A binder at this site faces a mixed surface, where oily side chains lie among polar and charged ones across strands and loops. Covering the oily groups pays, but burying a polar group without a partner costs energy. The target is a DUF1416 domain-containing protein from Streptosporangiales, and the binder is a nanobody. Every structure here, and every gain, loss or tie, is estimated by computation and not measured.

Target sequence: MSQGCGAPAQTVTLPVGVDLSSQAIIQGVVTGTGGTAYARLLDRTGEFAGEVVVSDEGVFRFFAAPGRWTVRIIAAGGVTRDVEVEAKLGEVTQVSIDL

Starting nanobody: QVQLQESGGGLVQPGGSLRLSCAASGSISSIFITGWYRQAPGKQREQVATIFSDGITYYADSVKGRFTISRDNAKNTVYLQMNSLKPEDTAVYYCNAHTVVGNRLIPLSWGQGTQVTVSS

Predicted complex (target, then binder):
């Protein structure tokens, strides 16, 4: 990962054109991070789709097409954890991750 | 049944400020997502700002740093504070909200909107 140490703090910004009729919500809570953590969304082929900063309360949220996604948690010290989720329109997919 | 009512629009000069309100007309124990949207004549409705029940907010790049969304849970009202207004902010502003029952998002109906006009 070429950007981990030098990446700027990322403010969560709702993308222009988000359409809740065609996108599902993936959200979750991460505990045990020990500091700043990031949630990365990977598509079904493992390719990067997006990344957000996990909040001070441990919360992250994505708006994604329905289907299978991987959420990668990236925490201090190079710790990572991957969780597969199935996102469905009209529902909130809730993920709990304890590091 | 539960409806949203926008208010606070008006005519303002560039650089001015307005505060919009989005009030629910019924009793809602929780609103999961509230969003402000805008639509200029001949254009698509675009998302402006969103606030979740946990207080996390999102903003469109075009308004970031100028607009602030907030929530008053006692009044069941969401506000949009708009500062440093520009002519391109001219639009009808709408709020929309979703509640959650179980794991399902249940949308509320759109209101009639409130007109914001920024011109000299």
């Amino acid at each position: 990962m070429s950007q981990g140490c030098g990446a700027p703090a990322q403010t969560v910004t709702l993308p222009v054109g988000v359409d809740l009729s065609s996108q599902a919500i993936i959200q979750g809570v991460v505990t045990g991070t020990g500091g700043t953590a990031y949630a990365r969304l990977l598509d079904r082929t493992g390719e990067f789709a997006g990344e957000v900063v996990v909040s001070d309360e441990g919360v992250f949220r994505f708006f994604a097409a329905p289907g299978r996604w991987t959420v990668r948690i990236i925490a201090a010290g190079g710790v990572t954890r991957d969780v597969e989720v199935e996102a469905k329109l009209g529902e909130v997919t809730q993920v709990s991750i304890d590091l | 049944q539960v409806q949203l009512q926008e208010s606070g629009g008006g005519l303002v000069q560039p650089g001015g400020s307005l505060r919009l309100s989005c009030a629910a007309s019924g009793s809602i124990s929780s609103i999961f997502i509230t969003g402000w949207y805008r639509q200029a004549p001949g254009k698509q409705r675009e998302q402006v700002a969103t606030i979740f029940s946990d207080g996390i907010t999102y903003y469109a790049d075009s308004v970031k740093g100028r607009f602030t969304i907030s929530r008053d849970n006692a009044k069941n009202t969401v506000y949009l504070q708009m500062n440093s207004l520009k002519p391109e902010d001219t639009a009808v502003y709408y709020c929309n909200a979703h509640t959650v029952v179980g794991n399902r998002l249940i949308p509320l109906s759109w209101g009639q909107g409130t007109q914001v006009t920024v011109s000299s």

Numbering runs sequentially along each chain, not by an antibody scheme. Changes are always in the binder, whose variable loops are CDR1, CDR2 and CDR3, and target residues are marked as such. Each mutant is built on the current lead, initially the starting nanobody, and compared with it.

## Mutant 1

In CDR2, F52 rests on target R61 and F63, and Y58 on target L14 and F63. How would binding shift with F52D+Y58A?

Prediction: It would likely weaken. No reliable pose emerges. Losing both rings around target F63 may be too costly, though their effects cannot be separated.

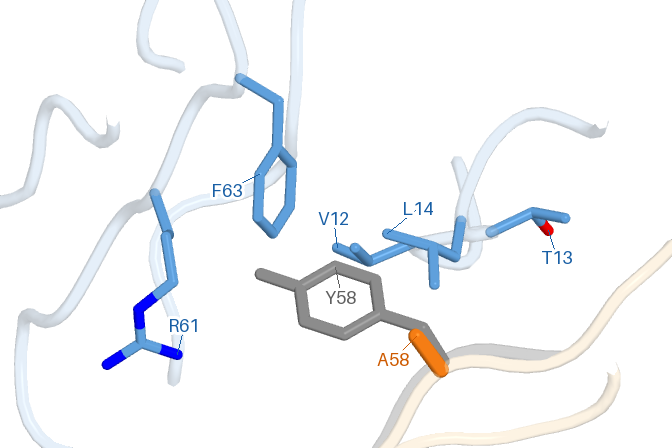
Y58A laid onto the earlier pose near target L14 and F63, with the old side chain gray, the new one orange and target residues blue. Only one of the repeated predictions is pictured each time, with dashes for its possible hydrogen bonds; only those that persist from model to model count as bonds in the text.

## Mutant 2

T57 has no stable contact, while its neighbor Y58 touches target L14 and F63. Would T57L+Y58A make the binder better?

Prediction: Probably, yes, and this becomes the current lead. The backbones of L57 and Y59 hydrogen-bond to that of target V12, and A58 nestles against target V12 and L14. I56 reaches target Q10, and framework Q47 meets target L20. Together, the changes seem to let CDR2 pair with a target strand.

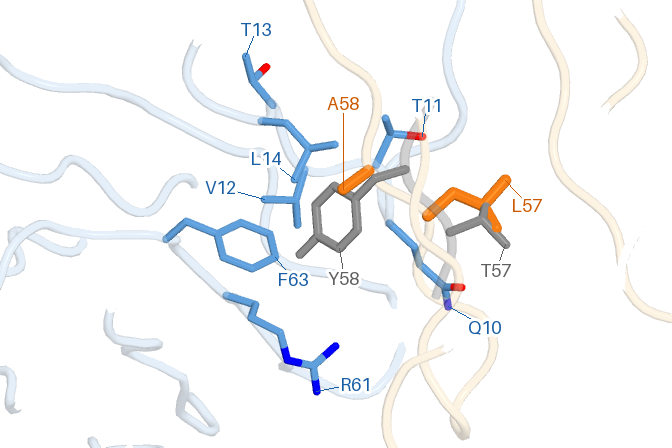
T57L+Y58A beside target Q10, V12 and L14.

## Mutant 3

F32 in CDR1 touches target V92, and D54 in CDR2 forms a salt bridge with target R61. Does F32E+D54F improve binding, or is it a liability?

Prediction: It is a serious liability, with no dependable pose. Putting charge beside a valine and removing the arginine's partner could each hurt.

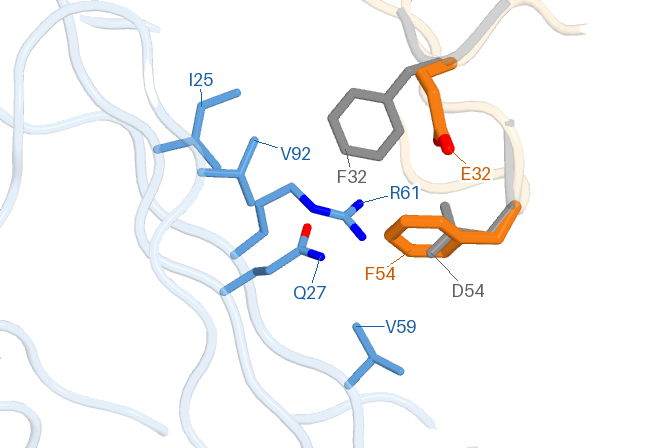
F32E+D54F laid onto the earlier pose near target R61 and V92.

## Mutant 4

G55 in CDR2 makes no lasting target contact. If you tried G55P, what would you anticipate for binding?

Prediction: A steep decline, with no settled pose. Proline restricts the backbone, which may not suit the loop in this lead, but the contacts offer no explanation.

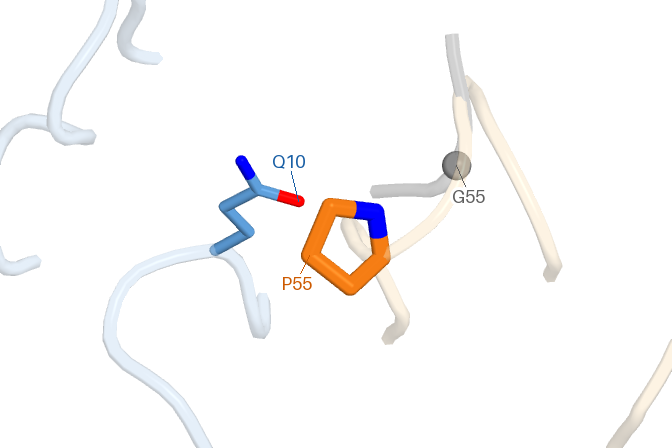
G55P laid onto the earlier pose near target Q10.

## Mutant 5

The same glycine still has no regular partner. Is binding worse or better with G55L?

Prediction: Much worse, and again the pose is uncertain. Two unlike replacements faring poorly suggests that the loop, as it sits here, depends on glycine's flexibility or small size.

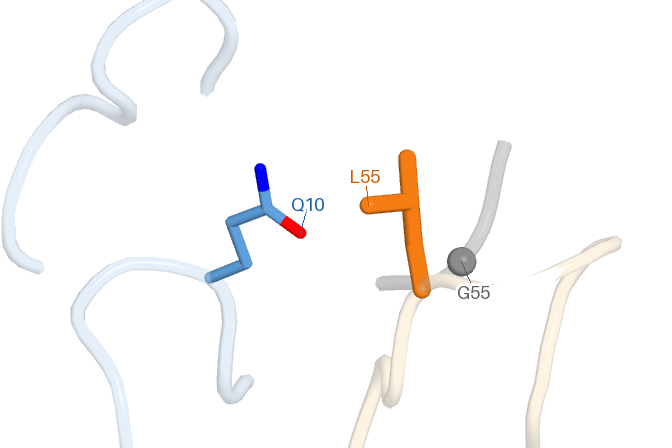
G55L laid onto the earlier pose near target Q10.

## Mutant 6

A58 lies against target V12 and L14. Does A58H bring stronger binding than the current lead's?

Prediction: No, binding weakens sharply, and the model cannot place the binder reliably. With the strands paired, a polar ring may not fit against these oily residues.

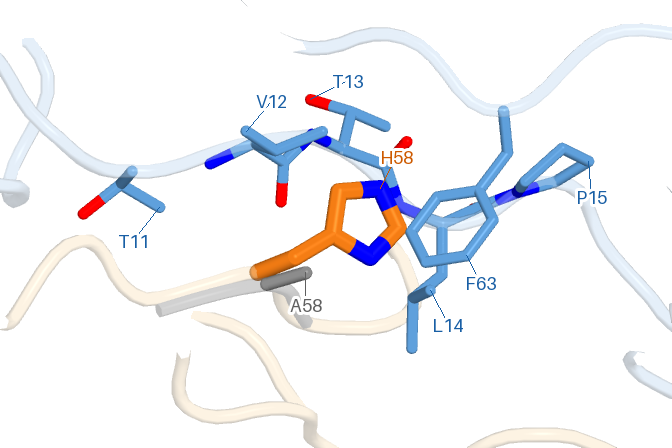
A58H laid onto the earlier pose near target V12 and L14.

## Mutant 7

I56 in CDR2 touches target Q10 and V59, while R104 in CDR3 forms a salt bridge with target E91. How would binding shift with I56V+R104S?

Prediction: It would likely weaken greatly. No trustworthy pose remains, and reduced packing, the missing charge or both could be responsible.

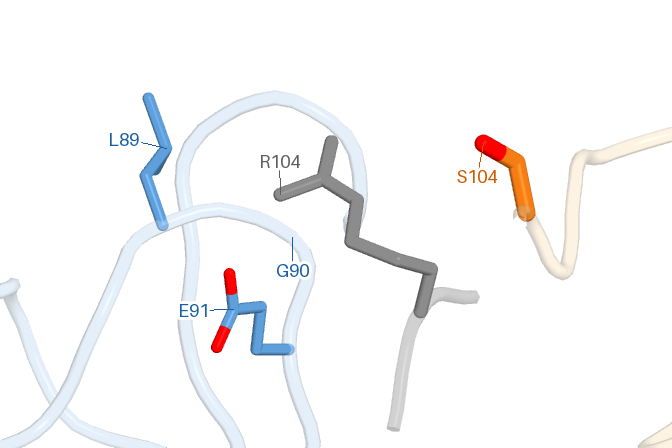
R104S laid onto the earlier pose near target E91.

## Mutant 8

F32 leans on target V92. Would F32M make the binder better?

Prediction: Probably not; it looks far worse and lacks a clear pose. Methionine is oily too, so the ring's flat, rigid shape may be what matters.

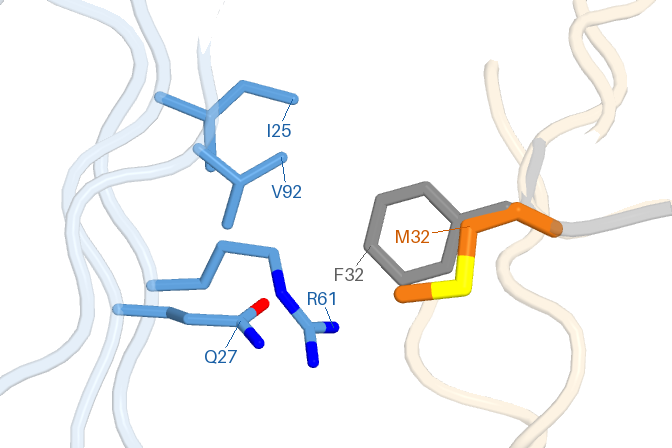
F32M laid onto the earlier pose near target Q27 and V92.

## Mutant 9

I33 in CDR1 presses on target L20. Does I33S improve binding, or is it a liability?

Prediction: It improves binding greatly and becomes the current lead. S33 only grazes target L20, but framework Y37 now meets target V18 and D19 and hydrogen-bonds to the backbone of target L20. Q47 loses its contact with that leucine, and N103 its hydrogen bond to target E91. The smaller side chain probably lets this target loop settle against the framework.

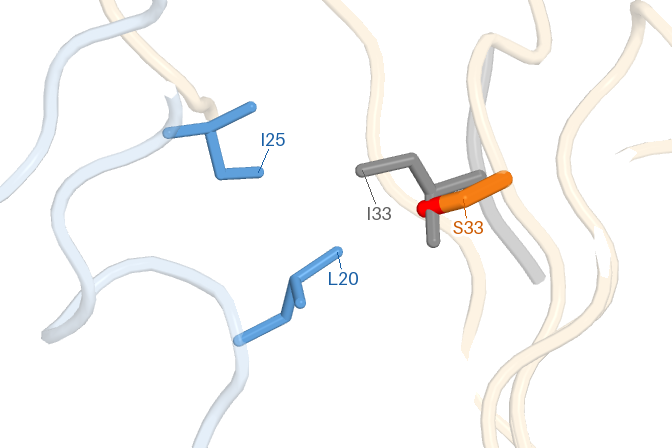
I33S beside target L20 and I25.

## Mutant 10

D54 pairs with target R61, and L57 makes backbone hydrogen bonds with target Q10 and V12. If you tried D54R+L57M, what would you anticipate?

Prediction: A decline. The binder docks differently, with R54 pairing with target D43 and the M57 backbone bonding to target F63. Repulsion between R54 and target R61 is a plausible cause, though untested alone.

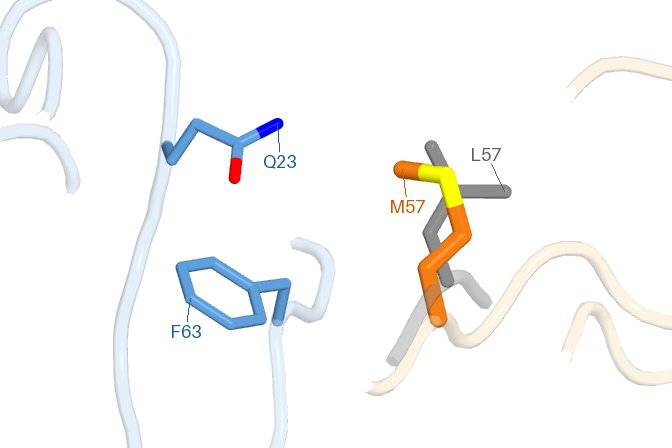
L57M near target Q23 and F63, with the old binder laid onto the new pose.

## Mutant 11

F32 now touches target Q27 and V92, while G55 remains without a stable contact. Is binding worse or better with F32Y+G55P?

Prediction: Better, and both changes enter the current lead. Y32 keeps the ring's packing and adds hydrogen bonds to target Q27 and R61. P55 meets target E57, and D54 gains contact with target V59. G55P alone fared badly earlier, so Y32 or S33 may accommodate it, or the tyrosine may outweigh its cost.

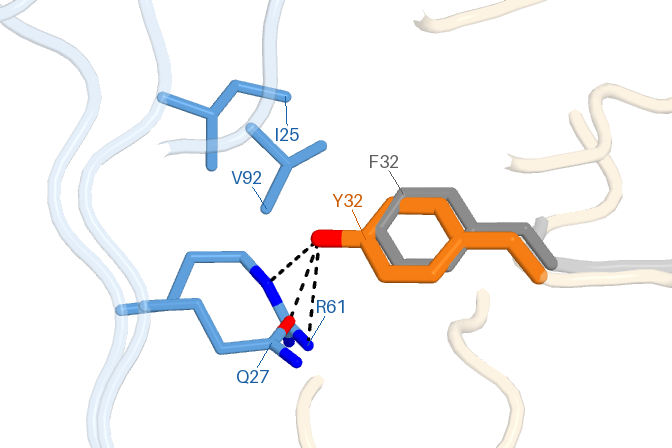
F32Y beside target Q27, R61 and V92.

## Mutant 12

Y32 hydrogen-bonds to target Q27 and R61 and covers target V92, whereas G102 in CDR3 has no steady partner. Does Y32A+G102N bring stronger binding than the current lead's?

Prediction: No, binding weakens sharply. Neither new residue holds a contact. Losing the tyrosine is the visible cost, although replacing glycine may also strain CDR3.

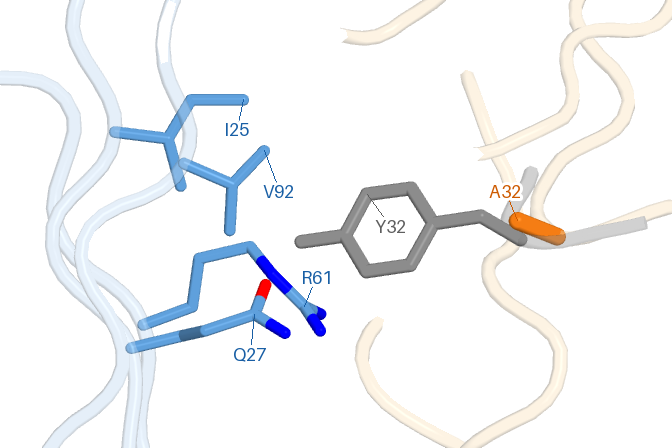
Y32A beside target Q27, R61 and V92.

## Mutant 13

Y32 and F52 both contact target R61, and F52 also touches target F63. How would binding shift with Y32L+F52L?

Prediction: It would likely weaken greatly, and no convincing pose appears. Leucines preserve oiliness, but probably cannot replace flat rings against an arginine and a phenylalanine.

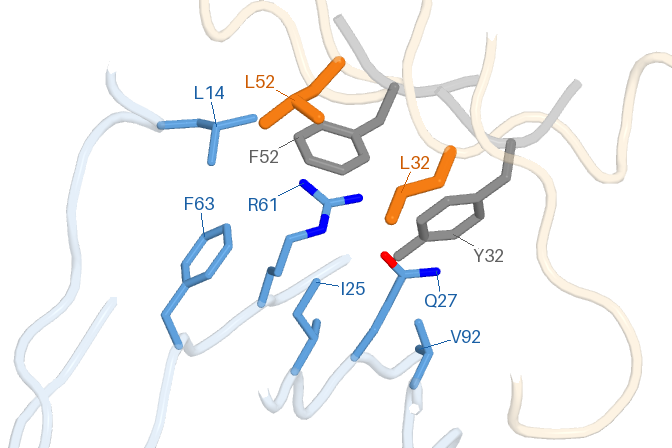
Y32L+F52L near target Q27, R61 and F63.

## Mutant 14

D54 touches target V59 and pairs with target R61. N103 in CDR3 lies on target E91 and shares a backbone hydrogen bond with target V92. Would D54S+N103L make the binder better?

Prediction: Probably not; it looks far worse, with the pose unresolved. Serine cannot form the salt bridge and leucine is a poor neighbor for glutamate, so either may contribute.

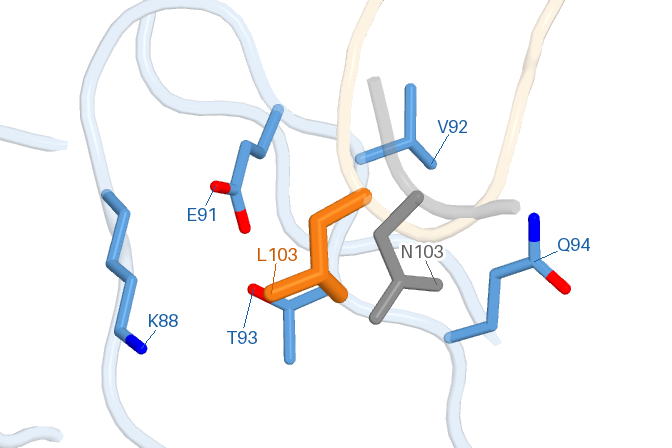
N103L laid onto the earlier pose near target E91 and V92.

## Mutant 15

A58 sits against target V12 and L14, and V100 in CDR3 just brushes target V92. Does A58W+V100Q improve binding, or is it a liability?

Prediction: It is a major liability. W58 meets target F63 and Q100 meets target V92, but the pose shifts. H98 gains a hydrogen bond to the backbone of target S21, while Q47 loses its hold on target L14, D19 and L20. Tryptophan's bulk may be displacing the binder.

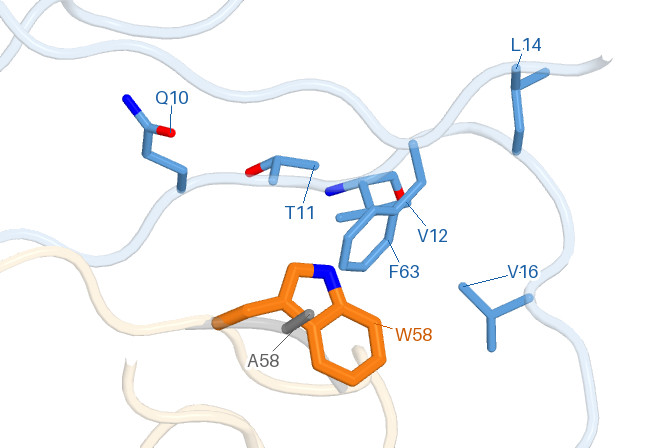
A58W near target V12, L14 and F63.

## Mutant 16

I56 now fits among target Q10, V59, F60 and R61. If you tried I56R, what would you anticipate?

Prediction: A steep decline, leaving no credible pose. A long, positive side chain probably suits neither the oily neighbors nor target R61.

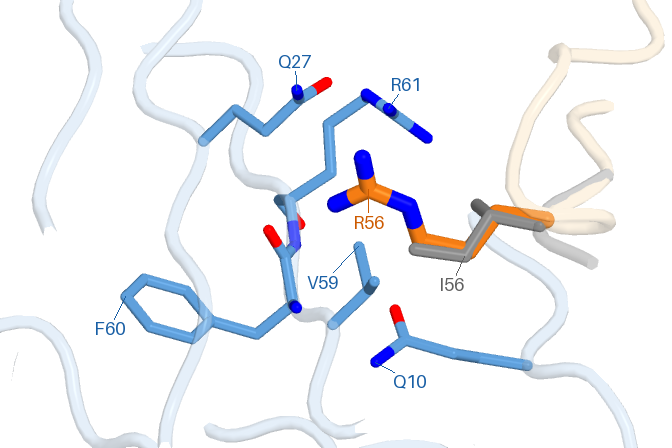
I56R laid onto the earlier pose near target V59, F60 and R61.

## Mutant 17

Y32 links target Q27, R61 and V92. Is binding worse or better with Y32I?

Prediction: Much worse. I32 keeps no stable contact, and P55 loses touch with target E57. As with methionine, oiliness without a ring seems insufficient here.

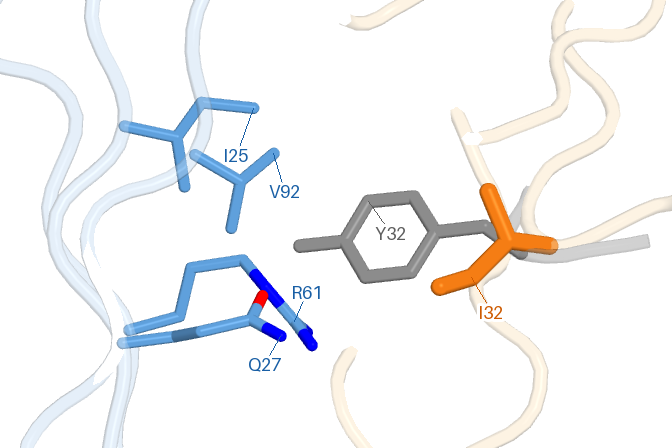
Y32I beside target Q27, R61 and V92.

## Mutant 18

A58 touches target V12 and L14. L105 in CDR3 sits among target L20, S21, I25 and V92, with a backbone hydrogen bond to target G90. Does A58Y+L105R bring stronger binding than the current lead's?

Prediction: No, binding weakens sharply, and no pose stands out. Tyrosine, present at the start, may now crowd the paired strands, while arginine would bring charge into an oily patch.

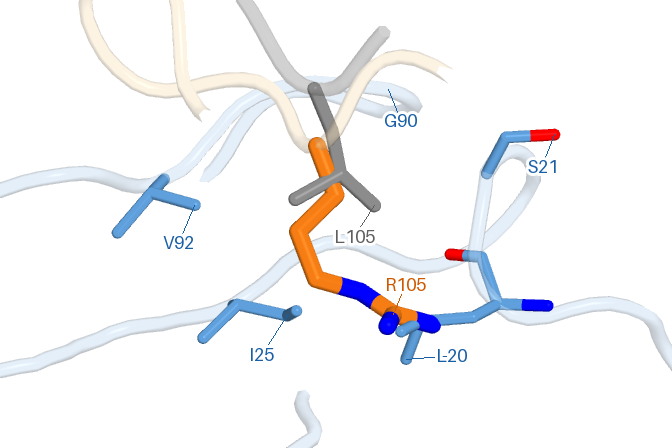
L105R laid onto the earlier pose near target L20, I25 and V92.

## Mutant 19

P55 touches target E57, and I56 contacts target Q10, V59, F60 and R61. How would binding shift with P55Y+I56S?

Prediction: It would likely weaken greatly. Y55 finds no lasting partner. S56 touches target Q10 and hydrogen-bonds to target R61 but leaves target V59 and F60, and Q47 loses target D19 and L20. The new bond apparently cannot repay the lost packing.

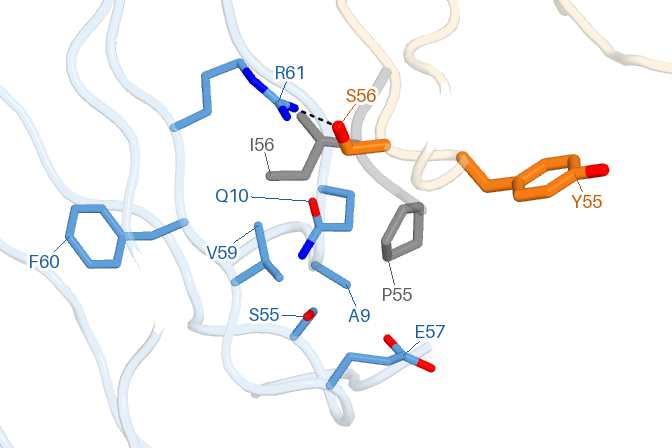
P55Y+I56S near target Q10, E57, V59 and R61.

## What this target wants

The best design is mutant 11, carrying F32Y+I33S+G55P+T57L+Y58A. It is predicted to be far better than the start, with moderate confidence in its interface.

Final nanobody: QVQLQESGGGLVQPGGSLRLSCAASGSISSIYSTGWYRQAPGKQREQVATIFSDPILAYADSVKGRFTISRDNAKNTVYLQMNSLKPEDTAVYYCNAHTVVGNRLIPLSWGQGTQVTVSS

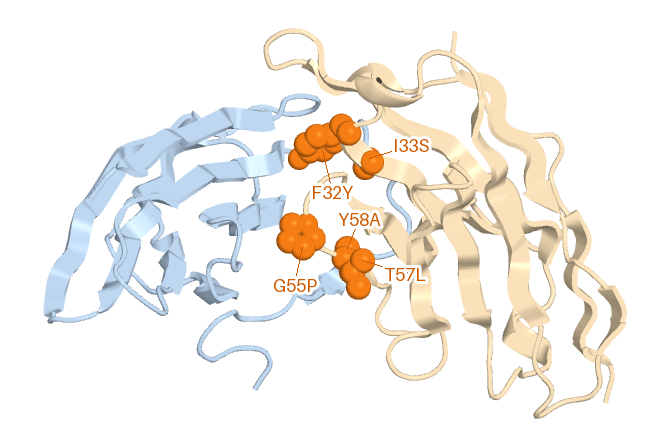
The final complex, with the target pale blue, the binder pale orange and side chains that differ from the start as orange spheres.

The predictions favor backbone pairing of binder residues 57 to 59 with the target strand around V12, supported by a small A58. They also favor a small S33, which seems to let framework Y37 and Q47 engage the target loop at D19 and L20.

Around target R61, the favored arrangement is an aromatic ring at binder position 32, ideally the hydrogen-bonding tyrosine, with aromatic F52, acidic D54 and oily I56. In CDR3, N103 and L105 bond to the target backbone, and L105 covers the patch at target I25 and V92. The evidence for 52, 54, 103 and 105 comes only from contacts and paired changes, and P55 appears in a lead only alongside Y32 and S33.

The predictions argue against non-aromatic residues at binder position 32, bulk at 58 once the strands pair, positive charge near target R61, and charged or polar replacements for I56 and L105.